# Nanobody substitutions against a FeoA domain protein

A leucine on one of the target's strands sits amid the nanobody's CDR2 side chains, in a site that runs from a short loop across hydrophobic strands to a helix. The target is a FeoA domain protein from Eubacteriales.

Target sequence: MRSLAQLERDEKCRVERLLLAGDMKRRLMDLGFTKGTTVTCVLCGSGIKAYLVRGAVIALRNEDADKVPVSEIKN

Starting nanobody (VHH): EVQLVESGGGLVQPGGSLRLSCVGSGRMSDVVLMGWYRQAPGQEPEFLARILDSGSTDYADSVKGRFTISRDLAKSTVYLQMDYLKPEDTAVYYCNAQPSDGIFEAWGQGTQVTVSS

Folding the sequences together gives this model.
């Protein structure tokens, strides 16, 4: 299963779950990284990407984004 | 913890150019994403451009080709070069900044840009 960190620019996915713990998990859930939510990678940088989620753009380091499994949106 | 101050706004004729600056202070080493937005009276805020600390950029279709975002990491400054300005570009322009994971979002107080004959 792919992670959020593996998205290419303009690629969309659906969040499956968060493998993070503690305050970081709560923060990402509050920002909209919850099961079923569509996320789009809008920028790819070195070690970091920016994601459009529920109308907001949030940057995540790849080490955190790697802990967010995702699935393809279509069948 | 992060403070942003925009400058460079003013009155300009249609077809003219302006360069906006946004100077950050405070915990700027935590900031990984900066951007520009604008809001005209009675309108919803509009995203214009954003830049990652890596230099990667993204633009709204409405300004692509006319506006250019750039940054000077040594000065903790982001710029918006605006060319071929039109009356509909009249608005208050805001800079914003956020760290990784979005735990805060800093905004400047804005700078007025007026495009008028």
């Amino acid at each position: 299963m792919r992670s959020l960190a593996q998205l290419e620019r303009d690629e969309k996915c659906r969040v499956e779950r968060l493998l993070l713990a503690g305050d970081m998990k709560r923060r990402l859930m509050d920002l909209g990284f919850t099961k079923g939510t569509t996320v789009t990678c809008v920028l790819c940088g070195s070690g970091i990407k920016a994601y459009l989620v529920r109308g907001a753009v949030i940057a995540l380091r790849n080490e955190d984004a790697d802990k967010v499994p995702v699935s393809e949106i279509k069948n | 913890e992060v403070q942003l101050v925009e400058s460079g706004g003013g009155l300009v004729q249609p077809g003219g150019s302006l360069r906006l600056s946004c100077v950050g202070s405070g915990r700027m080493s935590d900031v990984v994403l900066m951007g520009w937005y604008r809001q005209a009276p009675g309108q919803e805020p509009e995203f214009l451009a954003r830049i990652l600390d890596s230099g990667s950029t993204d633009y709204a279709d409405s300004v692509k080709g006319r506006f250019t975002i750039s940054r000077d990491l040594a000065k903790s400054t982001v710029y918006l070069q605006m060319d071929y300005l039109k009356p509909e570009d009249t608005a208050v322009y805001y800079c914003n900044a956020q760290p990784s994971d979005g735990i805060f979002e800093a905004w400047g107080q804005g700078t007025q840009v007026t495009v008028s004959s």

That leucine is target Leu43. At the start, the binder's CDR1 rests on target Ile48, while its CDR3 hydrogen-bonds to the target strand around Ala59 and reaches the helix at Arg27. All structures and binding changes here are computed predictions, not measurements.

Each mutant is built on and compared with the baseline, the best design so far.

## Ser56Phe + Asp58Asn

In CDR2, Ser56 hydrogen-bonds to the backbone of target Cys44, and Asp58 forms a salt bridge with target Arg9 while resting on Leu43. The prediction is that Ser56Phe + Asp58Asn weakens binding greatly. No reliable binding pose emerges. Either the lost charge pair or the bulky ring could be responsible.

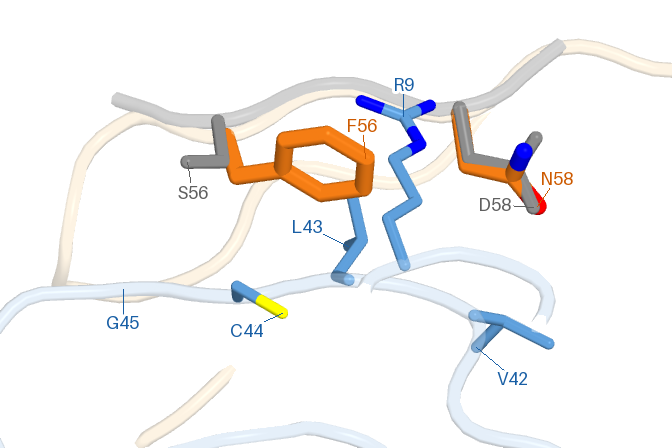
Ser56Phe + Asp58Asn laid onto the earlier design's pose, with old side chains gray, new ones orange, and target Arg9, Leu43 and Cys44 blue. In every panel, a dashed line is a polar contact in that particular model; the text follows the consensus of the predictions, so the two can differ.

## Ile103Pro

Ile103 in CDR3 lies against target Arg27. Assuming the binder acquires Ile103Pro, the complex is expected to be far less stable. The binder can no longer be placed with confidence, perhaps because proline restricts the backbone here and offers less packing surface.

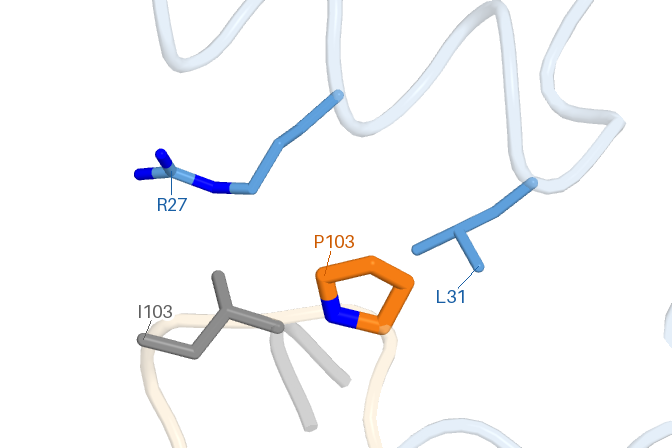
Ile103Pro laid onto the earlier pose, with target Arg27 and Leu31.

## Leu33Phe + Arg50His + Asp53Tyr

Leu33 in CDR1 grazes target Leu43, Val57 and Ala59. In CDR2, Arg50 lies across target Leu43 and Val57, and Asp53 brushes target Ile48. Once these substitutions are introduced, the modelled interaction weakens sharply. The pose becomes uncertain. The new rings may crowd the strands, but their effects cannot be separated.

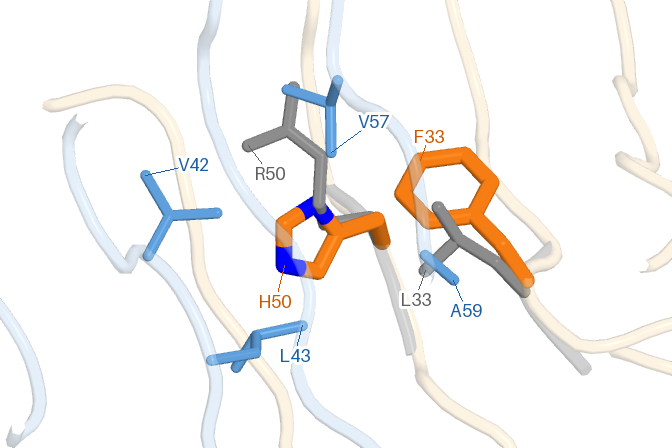
Leu33Phe and Arg50His laid onto the earlier pose, with target Leu43, Val57 and Ala59.

## Leu33Trp

This substitution changes only binder Leu33, with its light contact to target Leu43, Val57 and Ala59. For Leu33Trp, the computed call is much weaker binding than the baseline. No dependable pose remains, which suggests there is little room for an indole ring over these strands.

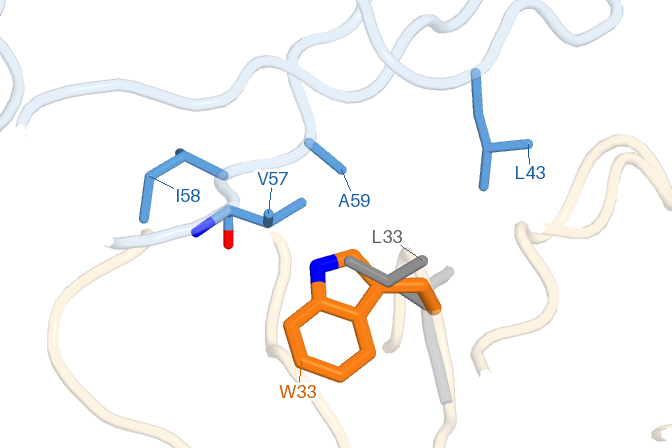
Leu33Trp laid onto the earlier pose, with target Leu43, Val57 and Ala59.

## Ser54Asp

Ser54 in CDR2 sits against Gly45 in a target loop. The prediction is that Ser54Asp strengthens binding. Asp54 contacts target Gly45 and Ser46 and hydrogen-bonds to the Ser46 backbone, while binder Ser56 loses its bond to target Cys44. A carboxylate is a good acceptor for exposed backbone amides, so it probably anchors this loop better. This mutant becomes the baseline.

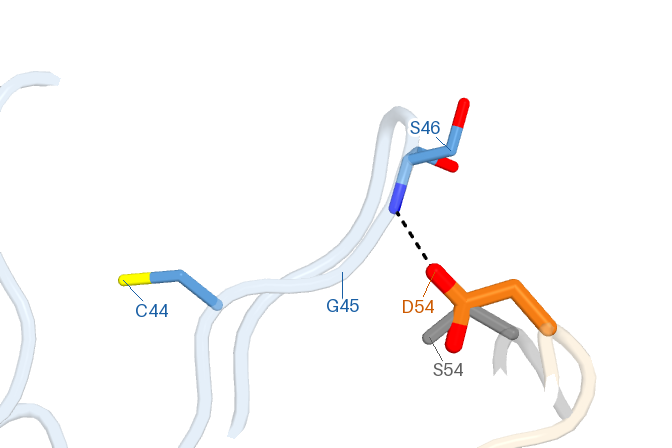
Ser54Asp with target Cys44, Gly45 and Ser46.

## Ser56Ala + Ser100Ala + Asp101Gly

Binder Ser56 now only skims target Leu43, Cys44 and Gly45. In CDR3, Ser100 rests on target Arg61. Binder Asp101 touches target Met24, holds Arg27 through a salt bridge and a backbone hydrogen bond, and pairs backbones with Ala59. Assuming the binder acquires all three substitutions, the complex is predicted to be more stable.

Ala56 settles against target Leu43, and Ala100 makes only light contact. Gly101 gives up the salt bridge and the Met24 contact but keeps its backbone hydrogen bonds. Glycine may ease that pairing, or Ala56 may suit the hydrophobic leucine, but no substitution can be credited alone. All three enter the baseline.

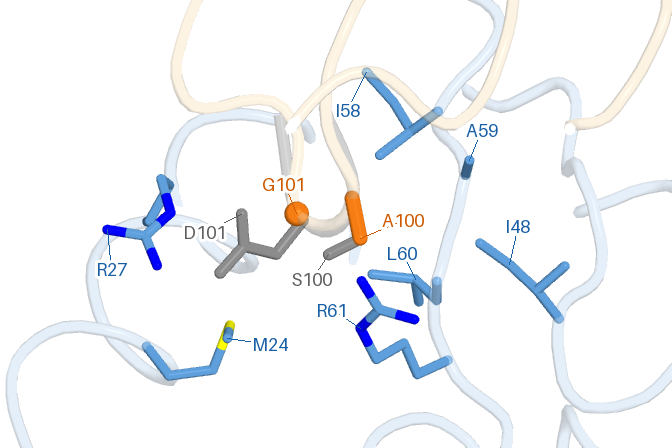
Ser100Ala and Asp101Gly with target Met24, Arg27, Ala59 and Arg61.

## Gly101Asp + Gly102Tyr

The backbone of binder Gly101 bonds to target Arg27 and Ala59, and its neighbor Gly102 brushes target Arg27, Leu31, Ile58 and Ala59. Once Gly101Asp + Gly102Tyr is introduced, the predicted interaction weakens. Tyr102 lies against target Leu31 and Ile58. Asp101 keeps the Ala59 bond but ends up near target Asp64 without regaining its salt bridge. Charge repulsion may outweigh the added packing.

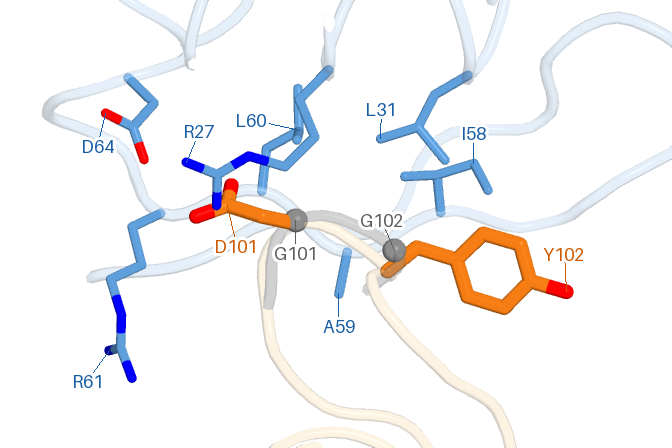
Gly101Asp + Gly102Tyr with target Arg27, Leu31, Ile58, Ala59 and Asp64.

## Arg50Tyr

Binder Arg50 spans target Leu43 and Val57. For Arg50Tyr, the computed call is far weaker binding than the baseline. Tyrosine touches the same residues, so the contacts do not explain the loss. Arginine's flexibility or charge may matter.

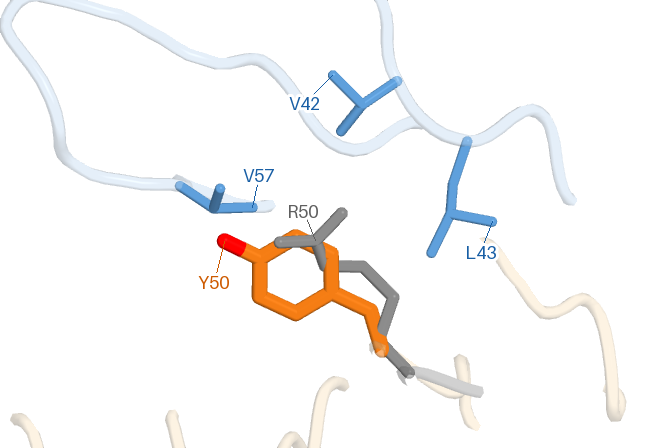
Arg50Tyr with target Val42, Leu43 and Val57.

## Leu52Pro + Asp54Gly + Gly102Asp

In CDR2, Leu52 covers target Leu43 and Ile48, and Asp54 holds the target loop at Gly45 and Ser46. Binder Gly102 lightly meets the helix and nearby strand. The expectation is that these substitutions weaken binding greatly.

Pro52 keeps the leucine's partners and adds target Gly45, Gly54 pairs backbones with target Ser46, and Asp102 makes little contact. Binder Asp58 leaves target Leu43, and binder Ile103 shifts from target Arg27 to Leu31 and Ile58. Proline and glycine may reshape CDR2, while Asp102 brings a charge near hydrophobic residues.

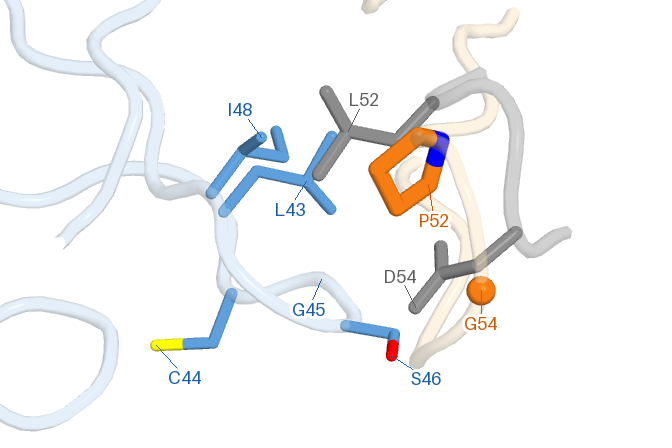
Leu52Pro and Asp54Gly with target Leu43, Gly45, Ser46 and Ile48.

## Asp53Ile + Phe104Pro

Binder Asp53 grazes target Ile48, and Phe104 in CDR3 has no lasting target contact. Assuming the binder acquires Asp53Ile + Phe104Pro, the modelled complex will be more stable. Neither position gains a contact, but binder Ile103 now also reaches target Leu31. The benefit may be indirect, perhaps through proline shaping CDR3, although either substitution could be responsible. Both join the baseline.

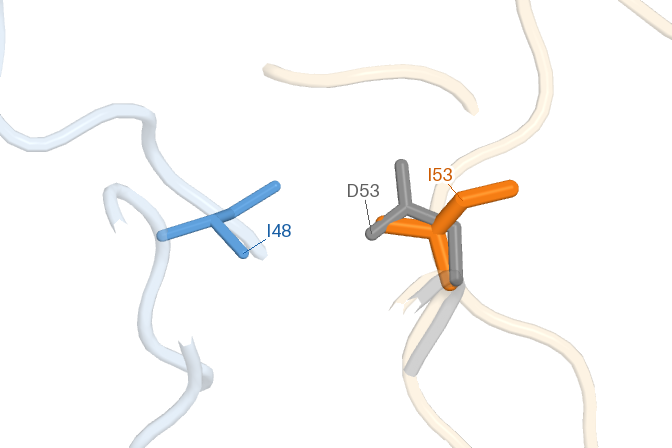
Asp53Ile with target Ile48.

## Gly101Leu

Binder Gly101 pairs backbones with target Ala59. Once Gly101Leu is introduced, the computed interaction weakens severely. Leucine reaches target Met24 and Leu28, but the backbone bond disappears, as does the baseline's contact between binder Ala100 and target Arg61. Fitting the larger side chain probably pulls CDR3 off the strand.

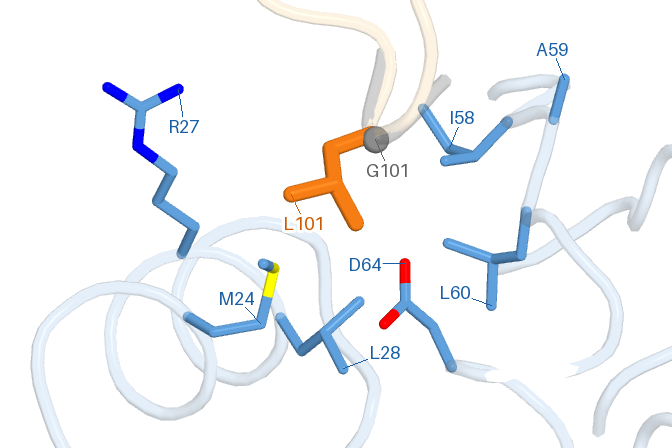
Gly101Leu with target Met24, Leu28 and Ala59.

## Val32Thr + Leu33Phe + Gly102Arg

In CDR1, Val32 rests on target Ile48, and Leu33 now sits against target Ala59. Binder Gly102 skims target Ile58 and Ala59. For this combination, the predicted call is much weaker binding than the baseline. No reliable pose is found. A ring at position 33 is a plausible cause, given Leu33Trp, though the other substitutions may contribute.

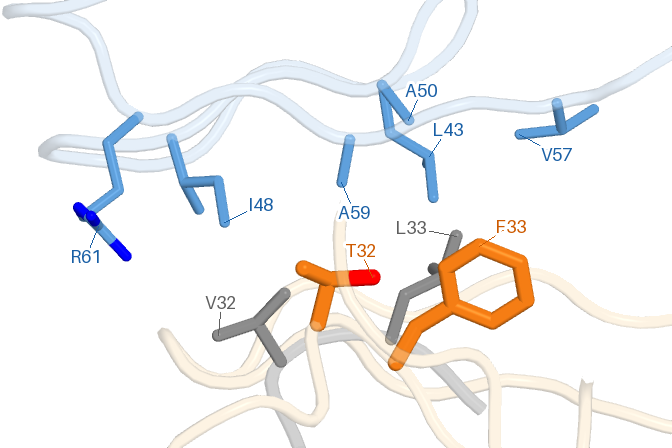
Val32Thr and Leu33Phe with target Leu43, Ile48, Val57 and Ala59.

## Gly102Asn

Binder Gly102 has only glancing contact with target Ile58 and Ala59. The prediction is that Gly102Asn leaves binding about unchanged. Asn102 leans on target Arg27, but binder Ile103 loses target Arg27 and Leu31, and binder Ala100 loses target Arg61. The gain and losses may cancel. The baseline keeps glycine.

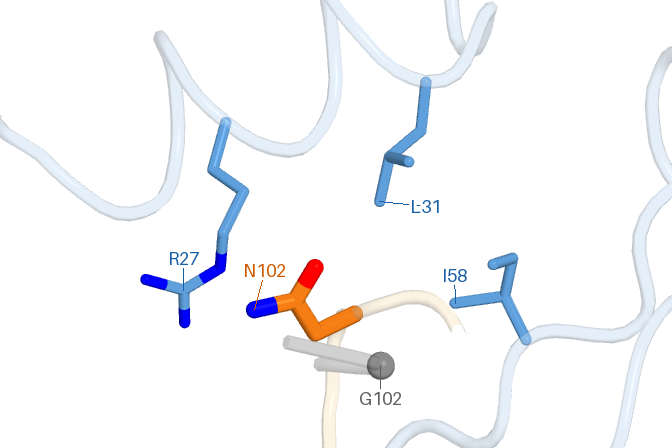
Gly102Asn with target Arg27, Leu31 and Ile58.

## Thr57Glu

Thr57 in CDR2 hydrogen-bonds through its backbone to target Arg9. Assuming the binder acquires Thr57Glu, the complex is expected to be about as stable as before. Glu57 only brushes target Arg9 and Leu43. The lost bond may contribute little, or loose attraction to the arginine may compensate. The substitution is not carried forward.

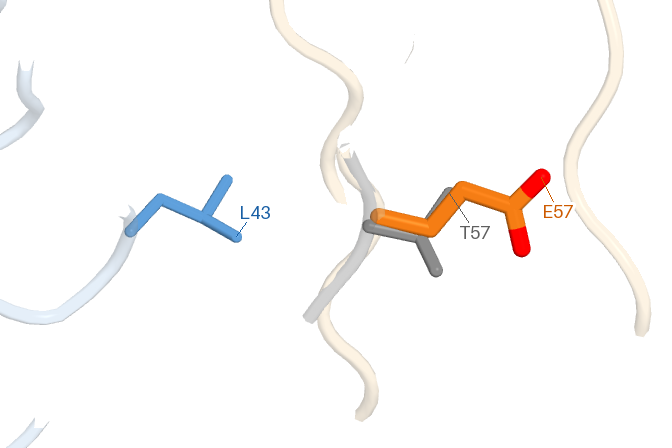
Thr57Glu with target Leu43.

## Leu33Tyr

Binder Leu33 contacts target Ala59. Once Leu33Tyr is introduced, the modelled interaction weakens greatly. The pose is uncertain, as in every mutant with an aromatic residue here, which again suggests a space too tight for a ring.

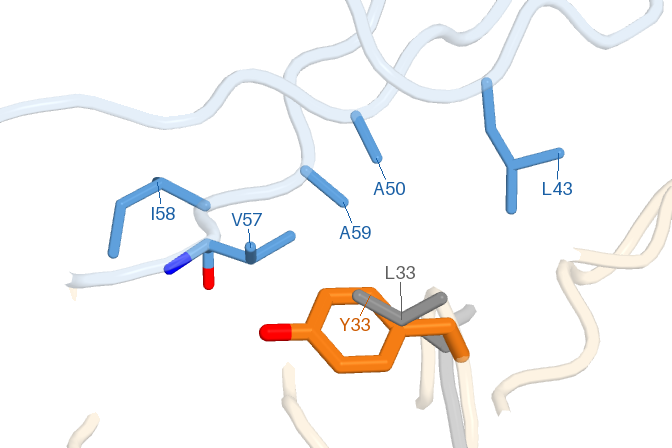
Leu33Tyr laid onto the earlier pose, with target Leu43, Val57 and Ala59.

## Arg50Gly + Leu52Ile + Gly101Tyr

Binder Arg50 and Leu52 together cover target Leu43, Ile48 and Val57, while binder Gly101 bonds to target Ala59. For these substitutions, the computed call is far weaker binding than the baseline. The binder has no well-defined placement. Glycine probably removes packing at position 50, and Tyr101 may displace CDR3 as leucine appears to, but neither effect is isolated.

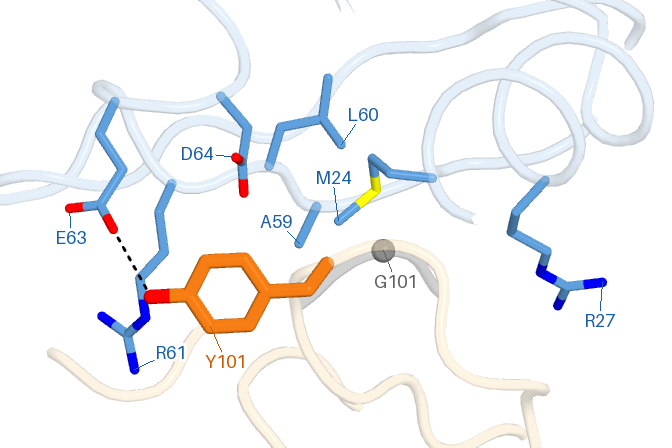
Gly101Tyr with target Met24, Arg27, Ala59 and Arg61.

## What this target wants from a binder

The best design carries Asp53Ile + Ser54Asp + Ser56Ala + Ser100Ala + Asp101Gly + Phe104Pro. It has a confidently modelled interface and is predicted to bind far better than the start.

Final nanobody: EVQLVESGGGLVQPGGSLRLSCVGSGRMSDVVLMGWYRQAPGQEPEFLARILIDGATDYADSVKGRFTISRDLAKSTVYLQMDYLKPEDTAVYYCNAQPAGGIPEAWGQGTQVTVSS

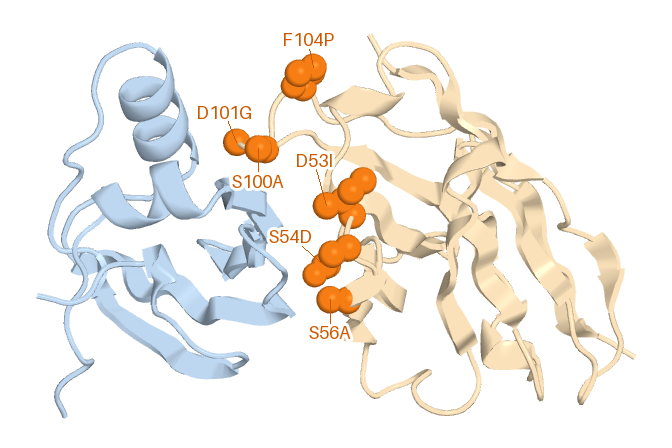
The whole final complex, with the target pale blue, the binder pale orange and side chains that differ from the start as orange spheres.

Over the target's hydrophobic strand residues Leu43, Ile48, Val57 and Ala59, the predictions favor keeping the nonaromatic side chains of binder Val32, Leu33, Arg50 and Leu52. Beside this patch they favor aspartate at binder position 54, bonding to the backbone of target Ser46, the only gain traced to a single substitution. Binder Asp58 retains its salt bridge to target Arg9.

In CDR3, the favored design follows the target strand closely. Binder Gln98 bonds to the backbone of target Val57 and Ala59, Gly101 pairs with target Ala59, and the small Ala100 meets target Arg61. The hydrophobic Ile103 covers target Arg27 and Leu31. Binder positions 57 and 102 tolerate glutamate and asparagine respectively, without predicted gain.

The predictions argue against aromatic rings at binder position 33, tyrosine at 50, bulk at 101 and proline at 103. Neutralizing Asp58, placing proline at 52 and bringing an acid near target Asp64 also look unfavorable, though that evidence comes only from combined substitutions.